# A nanobody meets a DUF6455 family protein

Our target is a DUF6455 family protein from Rhodobacterales, possibly just one domain of it: MLTKFFERLDARAALVSQMADRVGVDFAENINRAPEVVGDYRAAVMRCTGCTEADRCATIDASVHEVPGYCRNKLLLDRLAVA

Our starting binder is a nanobody of 123 residues: QVQLVESGGGLAKPGGSLRLSCVATGTDLRILGMGWYRQAPGKDRELVAEISSGGTINYADSVKGRFTISRDDAKNAVYLQMSDLKSEDTAVYYCNILGIDLSSPTRHIRFYWGQGTRVTVSS

Folding the sequences together gives this model.
Amino acid sequence: MLTKFFERLDARAALVSQMADRVGVDFAENINRAPEVVGDYRAAVMRCTGCTEADRCATIDASVHEVPGYCRNKLLLDRLAVA
Amino acid sequence: QVQLVESGGGLAKPGGSLRLSCVATGTDLRILGMGWYRQAPGKDRELVAEISSGGTINYADSVKGRFTISRDDAKNAVYLQMSDLKSEDTAVYYCNILGIDLSSPTRHIRFYWGQGTRVTVSS
């Protein structure tokens, strides 16, 4: 029960990191510069745990450098990438 | 290994107070943020309060004005002072830390969770 929640959280955190990489966003580095970004990261992972597009997200070609429109984190990631 | 130890849960009456504590031990961890989540029976886990390494605090609307989060960096501890408790606050409360394990070759942010402490508010 609790173990399944933690496992899903870890898997979805990995997807968030992969998506961030597409637009050059490093959450650890952003948090280092602006600690308030911690809340953005927590929210991003939680949004991803509720997302039904994980298989689609996981199979995006490595040459893609934009966040797809179905991603619940597109607005956040596009904002962090402009900075 | 990172170990999070929660304490301070228990029984309270409506209008009462409890103070939850969580201490992180066992690793060379760069803490990016600390927080409290709760899960009531039959409901999804929800964020209650969070505090970043820089001191930025955020609360769920349902607890604003009643709960206060704080931390003690010397002890790697985070606290939740709960006041004006209501039956709706009945839940298992989980301590959470976002951190980077400095002994690991990867720089992946990890969620670290405690085992939970039960809070029951009943008349």

The site is largely helical. The nanobody's framework covers target L2, F5 and F6, while its CDR3 loop lies across target L9, F27, A28, Y41 and V45. CDR1 reaches target I31 and N32, and CDR2 meets P35, E36 and V38. Binder Y37, E50 and N96 make polar contacts with target R42.

Every structure and outcome we will discuss is computed, and none has been tested at the bench. Numbering runs sequentially along each chain, without an antibody numbering scheme. Mutations are always in the binder, and each round starts from the best design so far, the baseline.

## Round 1: G54A

G54A probably makes no difference to predicted binding. In CDR2, glycine only grazes target P35, and alanine's methyl group settles against it. Meanwhile, binder S52 loses touch with target V38, so one small contact may simply offset another. We keep glycine.

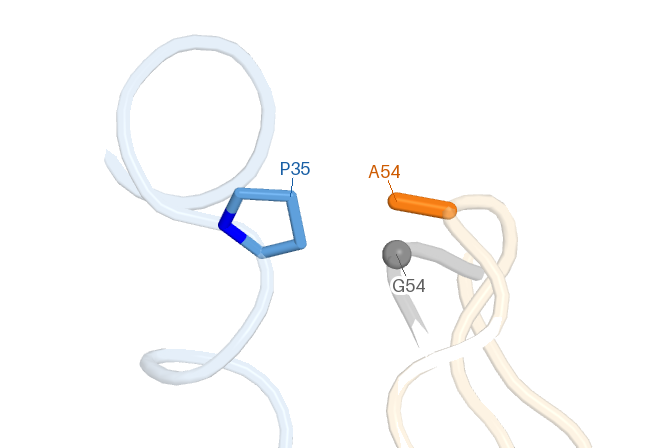
G54A beside target P35, with the old side chain gray, the new one orange and target residues blue, as in all close-ups. Throughout, dashed lines are the polar contacts of just the one model drawn; the text follows the consensus of the predictions, so the two can differ.

## Round 2: S52I+F111Y

As for S52I+F111Y, this variant is predicted to bind much like the baseline. Isoleucine in CDR2 covers the same target P35 and V38 as serine. Tyrosine in CDR3 keeps phenylalanine's partners, target L9, Y41 and V45. The larger side chains fit but find nothing new, and the baseline stands.

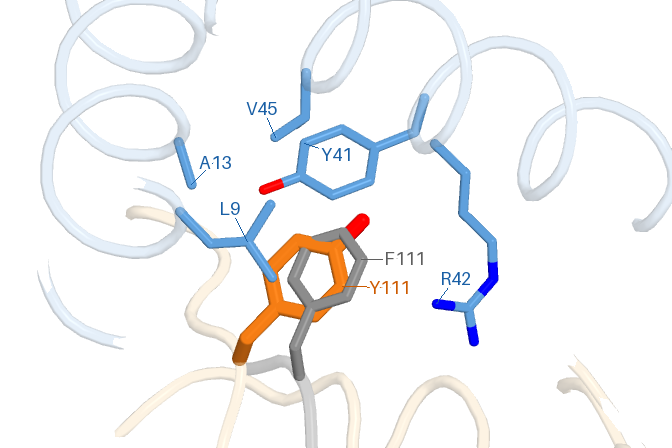
F111Y with target L9, A13, Y41, R42 and V45.

## Round 3: L32T+R107P+F111P

For computed binding, L32T+R107P+F111P leaves us on par with the baseline. In CDR1, threonine merely brushes target I31 and V38, where leucine rested on I31. CDR3 position 107 has no lasting contact either way, and P111 trades the aromatic ring's partners for target A13.

Elsewhere, binder I100 reaches target A28, and binder R110 forms a salt bridge with target D10. These gains may cover the losses. We carry nothing forward.

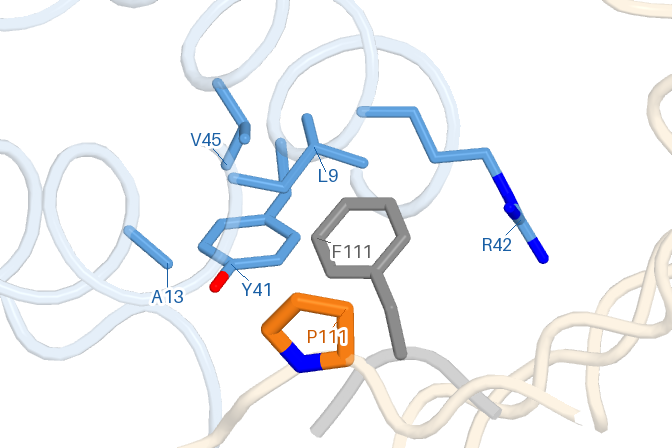
F111P with target L9, A13, Y41, R42 and V45.

## Round 4: N96L+F111R

N96L+F111R: a worse binder, by prediction. The model cannot place it reliably, so we reason from the old contacts in CDR3. Leucine cannot make N96's hydrogen bond to target R42. Arginine brings a positive charge to the greasy patch of target L9, Y41 and V45, close to R42. Either could hurt, and we drop both.

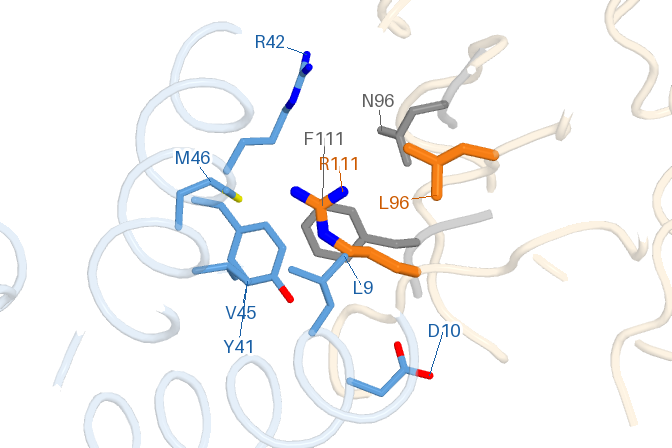
N96L and F111R with target L9, D10, Y41, R42, V45 and M46.

## Round 5: G35S+S53N+L98F

G35S+S53N+L98F yields a binder expected to grip about as firmly as the baseline. CDR1 position 35 loses its faint touch on target R42, and CDR2 position 53 gains one on target I31. In CDR3, leucine lay against target Y41 and R42, while phenylalanine lies against V38 and Y41. This looks like an even exchange, and the baseline stays.

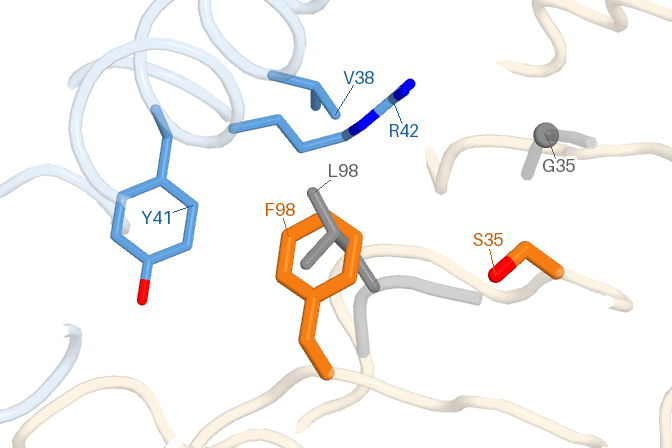
L98F and G35S with target V38, Y41 and R42.

## Round 6: T56S

The model says T56S leaves the interface about as strong as before. Removing a methyl group from this CDR2 residue reduces its contact with target E36 to a graze. That contact apparently contributes little. We retain threonine.

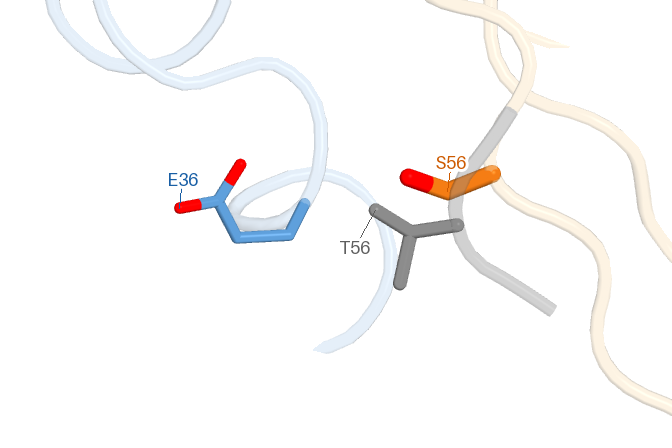
T56S beside target E36.

## Round 7: E50N+S52I+F111Y

E50N+S52I+F111Y is predicted to improve binding. In CDR2, N50 gives up glutamate's salt bridge to target R42, and I52 now leans on target V38 and R42 instead of P35 and V38. Y111 shifts from target L9 and Y41 toward A13, keeping V45. Binder I100 gains target A28, while binder N96 loses its hydrogen bond to R42.

Remember that the other two mutations were neutral in round 2, so E50N makes the difference in this background. Why would losing a salt bridge help? Burying a charge means stripping away its water, and perhaps this pairing never repaid that cost. All three mutations enter the baseline.

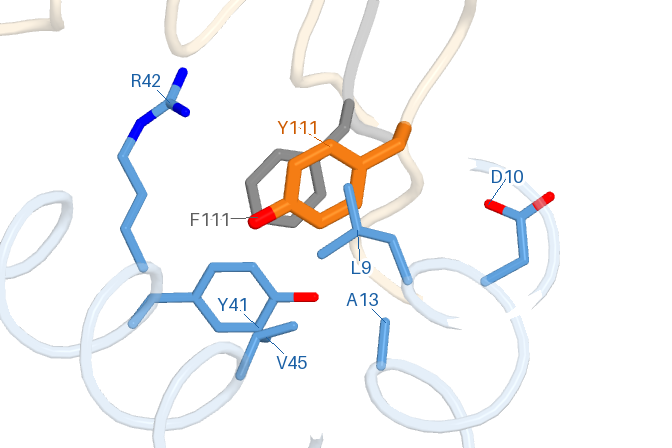
F111Y with target L9, D10, A13, Y41, R42 and V45.

## Round 8: I109V

Turning to I109V, we get a binder predicted to hold the target more loosely. In CDR3, isoleucine nestles against target F27 and Y41, and its backbone hydrogen-bonds to Y41. With valine, no dependable arrangement emerges. Valine may fill the space less well or seat the loop differently, so isoleucine stays.

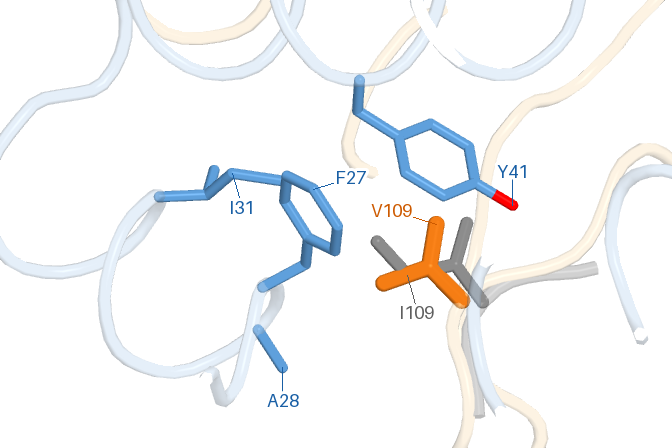
I109V with target F27, A28, I31 and Y41.

## Round 9: G33Y+L98W+H108S

In terms of modelled binding, G33Y+L98W+H108S leaves us far below the baseline. Its position on the target is uncertain. CDR1's G33 had no stable contact, L98 rested on target Y41 and R42, and CDR3's H108 touched target S17 and hydrogen-bonded to D21.

The added rings may crowd the interface, and serine may be too short to reach D21. We cannot separate these effects, and we discard the set.

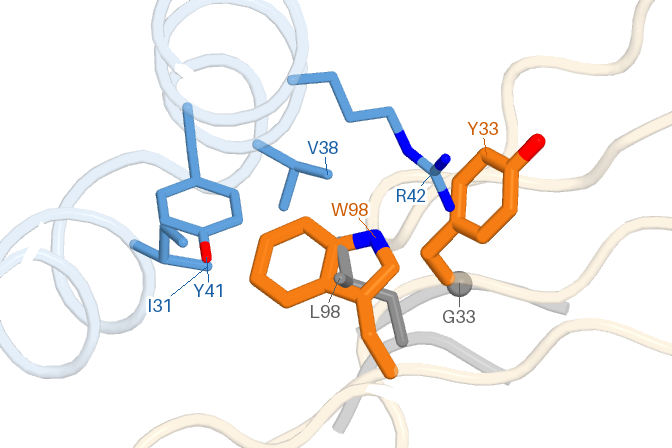
L98W and G33Y, with the variant laid onto the earlier design's pose, beside target I31, V38, Y41 and R42.

## Round 10: R30N+S53W

R30N+S53W: a much worse binder, according to the model. No convincing complex forms. CDR1's R30 had hydrogen-bonded to target N32, which the shorter asparagine may not reach. S53 had only skimmed target P35 and V38, where tryptophan may lack room. Neither mutation is kept.

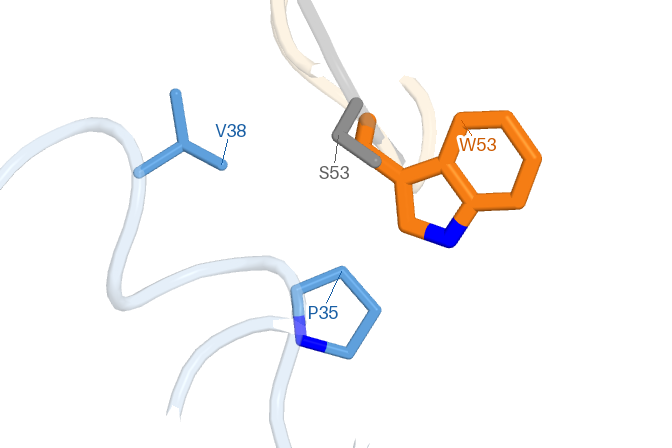
S53W beside target P35 and V38.

## Round 11: H108R+I109P

H108R+I109P yields a binder predicted to grip far more firmly than the baseline. R108 keeps target S17 but loses the hydrogen bond to D21. P109 lets go of target F27, yet keeps both the packing and the backbone hydrogen bond with Y41. Binder L32, Y37 and N96 pick up target V38, L2 and F6, respectively, while binder W113 loses target L9.

The mutated residues themselves gain no partners. Proline restricts the backbone, so it may hold CDR3 in a shape that seats the whole nanobody better, though this pair cannot establish that. We adopt both.

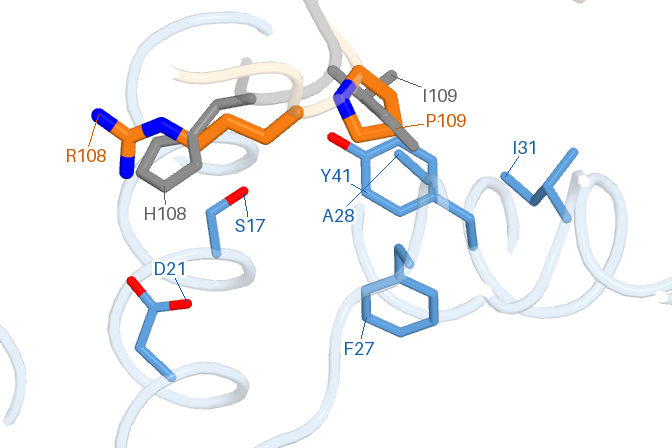
I109P and H108R with target S17, D21, F27, A28, I31 and Y41.

## Round 12: L98I+R108K

The model says L98I+R108K greatly weakens the interface. Both swaps look conservative, yet the variant finds no trustworthy placement. Isoleucine changes the shape presented to target Y41 and R42, and lysine replaces arginine's flat head group near target S17. The old contacts do not tell us which matters. The baseline holds.

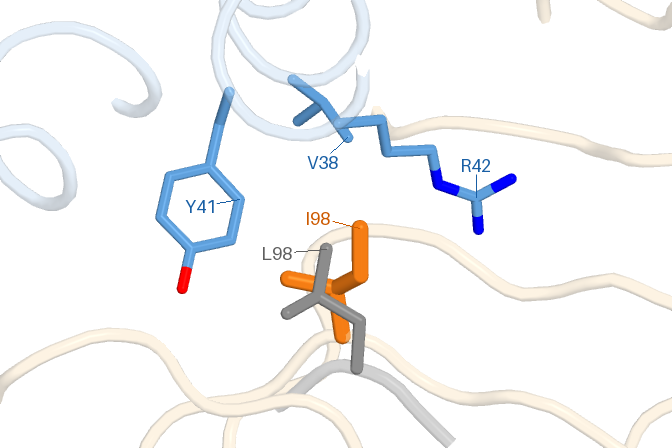
L98I with target V38, Y41 and R42.

## Round 13: P109L+Y111F

P109L+Y111F is predicted to impair binding severely. L109 preserves proline's contacts with target Y41, including the backbone hydrogen bond. F111 keeps target V45 but moves from L9 and A13 toward Y41 and R42.

Around them, binder L32 swaps target V38 for A28, and I52 gains target P35. Binder Y37 gains a hydrogen bond to target R42 but leaves L2 and F5. A more flexible loop and poorer framework packing could explain the loss, although neither mutation is isolated. We reject both.

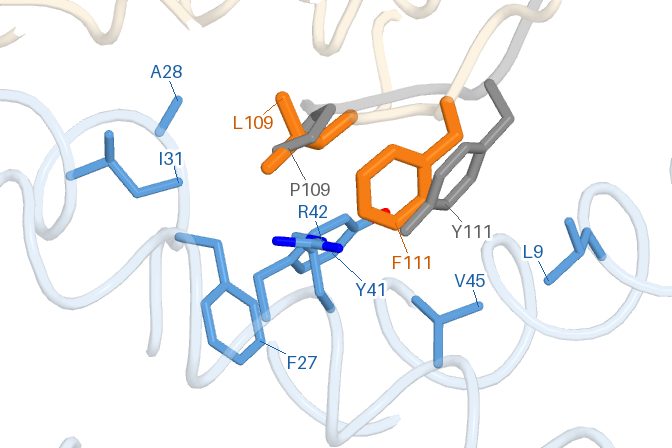
Y111F and P109L with target L9, F27, A28, I31, Y41, R42 and V45.

## Round 14: G33F+R108H

With G33F+R108H, the nanobody is expected to bind more tightly. Where glycine offered no contact, F33 lies against target R42, and aromatic rings generally suit arginine's flat, charged end. H108 keeps target S17 and restores the hydrogen bond to D21. Binder I52 releases target R42, and S53 releases target V38.

Either mutation could supply the gain, and both go forward. Notice that position 108 is histidine again, which hints that proline mattered more in round 11.

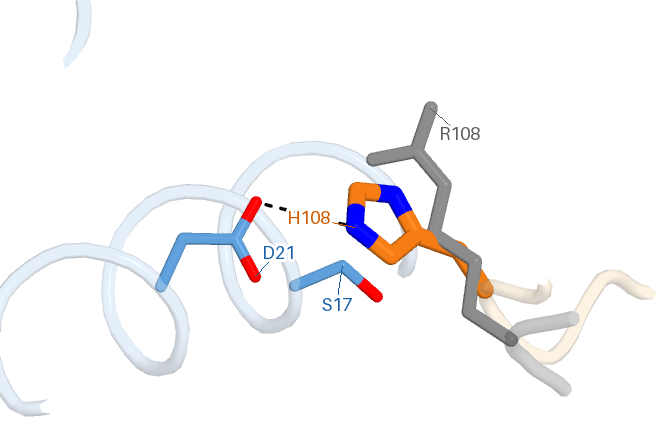
R108H with target S17 and D21.

## Round 15: L98D

For predicted binding, L98D makes the design far inferior to the baseline. Leucine sat against target Y41, and with aspartate the model cannot settle on a complex. You might expect the acid to pair with nearby target R42. More likely, it is costly to bury a charge against the tyrosine ring. Leucine remains.

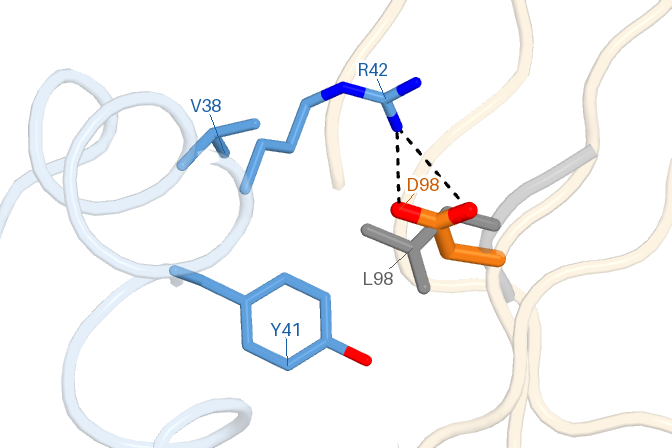
L98D with target V38, Y41 and R42.

## Round 16: L98T

L98T: a better binder, as modelled. Threonine keeps leucine's contact with target Y41 and adds a hydrogen bond to R42. Binder Y37 also gains a hydrogen bond to R42, and I52 regains target P35 and V38, although binder Q39 loses its hydrogen bond to the backbone of target L2.

This single mutation earns the credit. Threonine plausibly suits the spot because it offers a nonpolar surface and a hydroxyl without aspartate's charge. It joins the baseline.

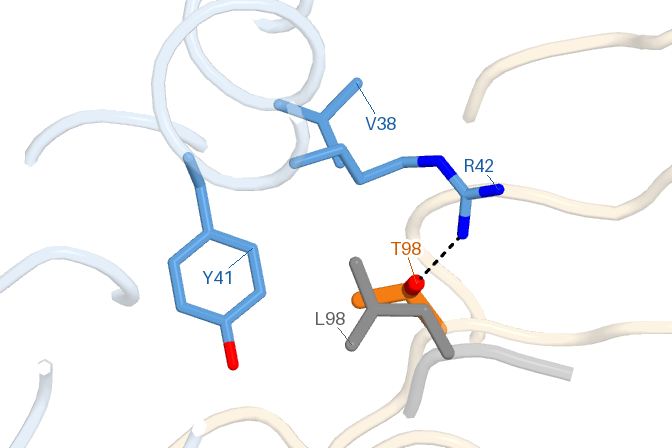
L98T with target V38, Y41 and R42.

## Round 17: G54I+N96W+I100L

G54I+N96W+I100L yields a binder predicted to grip far less firmly. I54 rests on the target P35 that glycine grazed, and CDR3's L100 keeps target A28. W96, however, loses asparagine's contact with target F6 and its hydrogen bond to R42.

The nanobody shifts, binder Y37 and T98 also lose their hydrogen bonds to R42, and I52 leaves P35. Tryptophan's bulk is a plausible cause, but it is not tested alone. We keep the baseline.

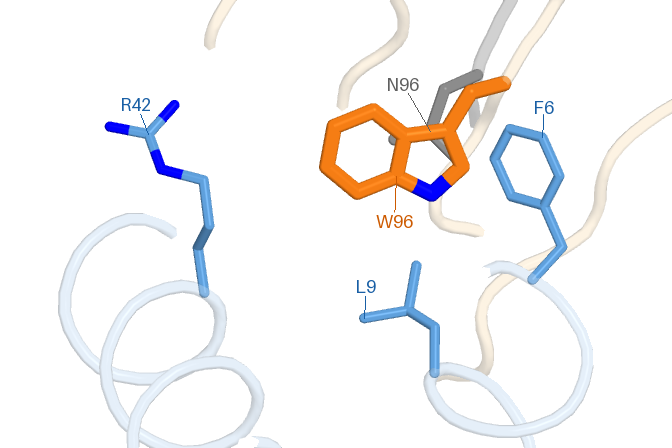
N96W with target F6, L9 and R42.

## What this target wants

The best design comes from round 16 and is predicted to bind far better than the start, with a confidently modelled interface. It carries G33F, E50N, S52I, L98T, I109P and F111Y: QVQLVESGGGLAKPGGSLRLSCVATGTDLRILFMGWYRQAPGKDRELVANIISGGTINYADSVKGRFTISRDDAKNAVYLQMSDLKSEDTAVYYCNITGIDLSSPTRHPRYYWGQGTRVTVSS

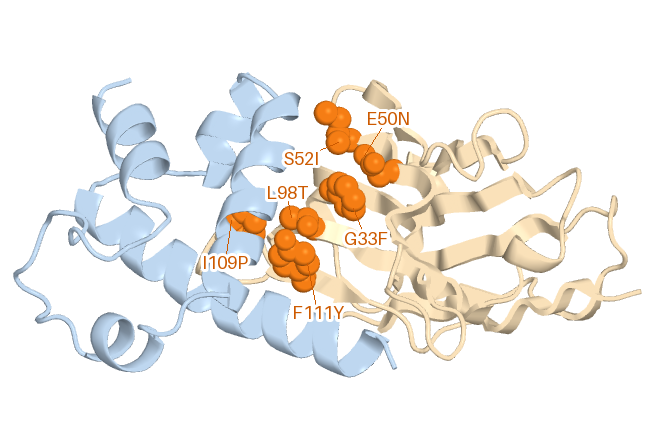
The whole final complex, with the target pale blue, the binder pale orange and the side chains that differ from the start as orange spheres.

The predictions favor surrounding target R42 with uncharged partners: hydrogen bonds from binder Y37, N96 and T98, and the ring of F33. They prefer asparagine to glutamate at binder position 50, despite the lost salt bridge.

Along CDR3, they favor proline at 109 against target F27 and Y41, and tyrosine at 111 across target L9, A13, Y41 and V45. Polar contacts flank these, with binder H108 meeting target D21 and binder R110 meeting D10. Binder Y37, Y94 and W113 provide aromatic cover for the hydrophobic patch of target L2, F5 and F6, while binder I52 covers target P35 and V38. Small changes at binder positions 54 and 56 appear to matter little.

The clearest predicted liabilities are aspartate at 98 and valine at 109. Large hydrophobic residues at 96, tryptophan at 53 or 98, and arginine at 111 are also suspect, though each appears only alongside other mutations. Overall, the predictions favor a well-shaped CDR3 and compact, neutral hydrogen-bonding side chains at positions 96 and 98.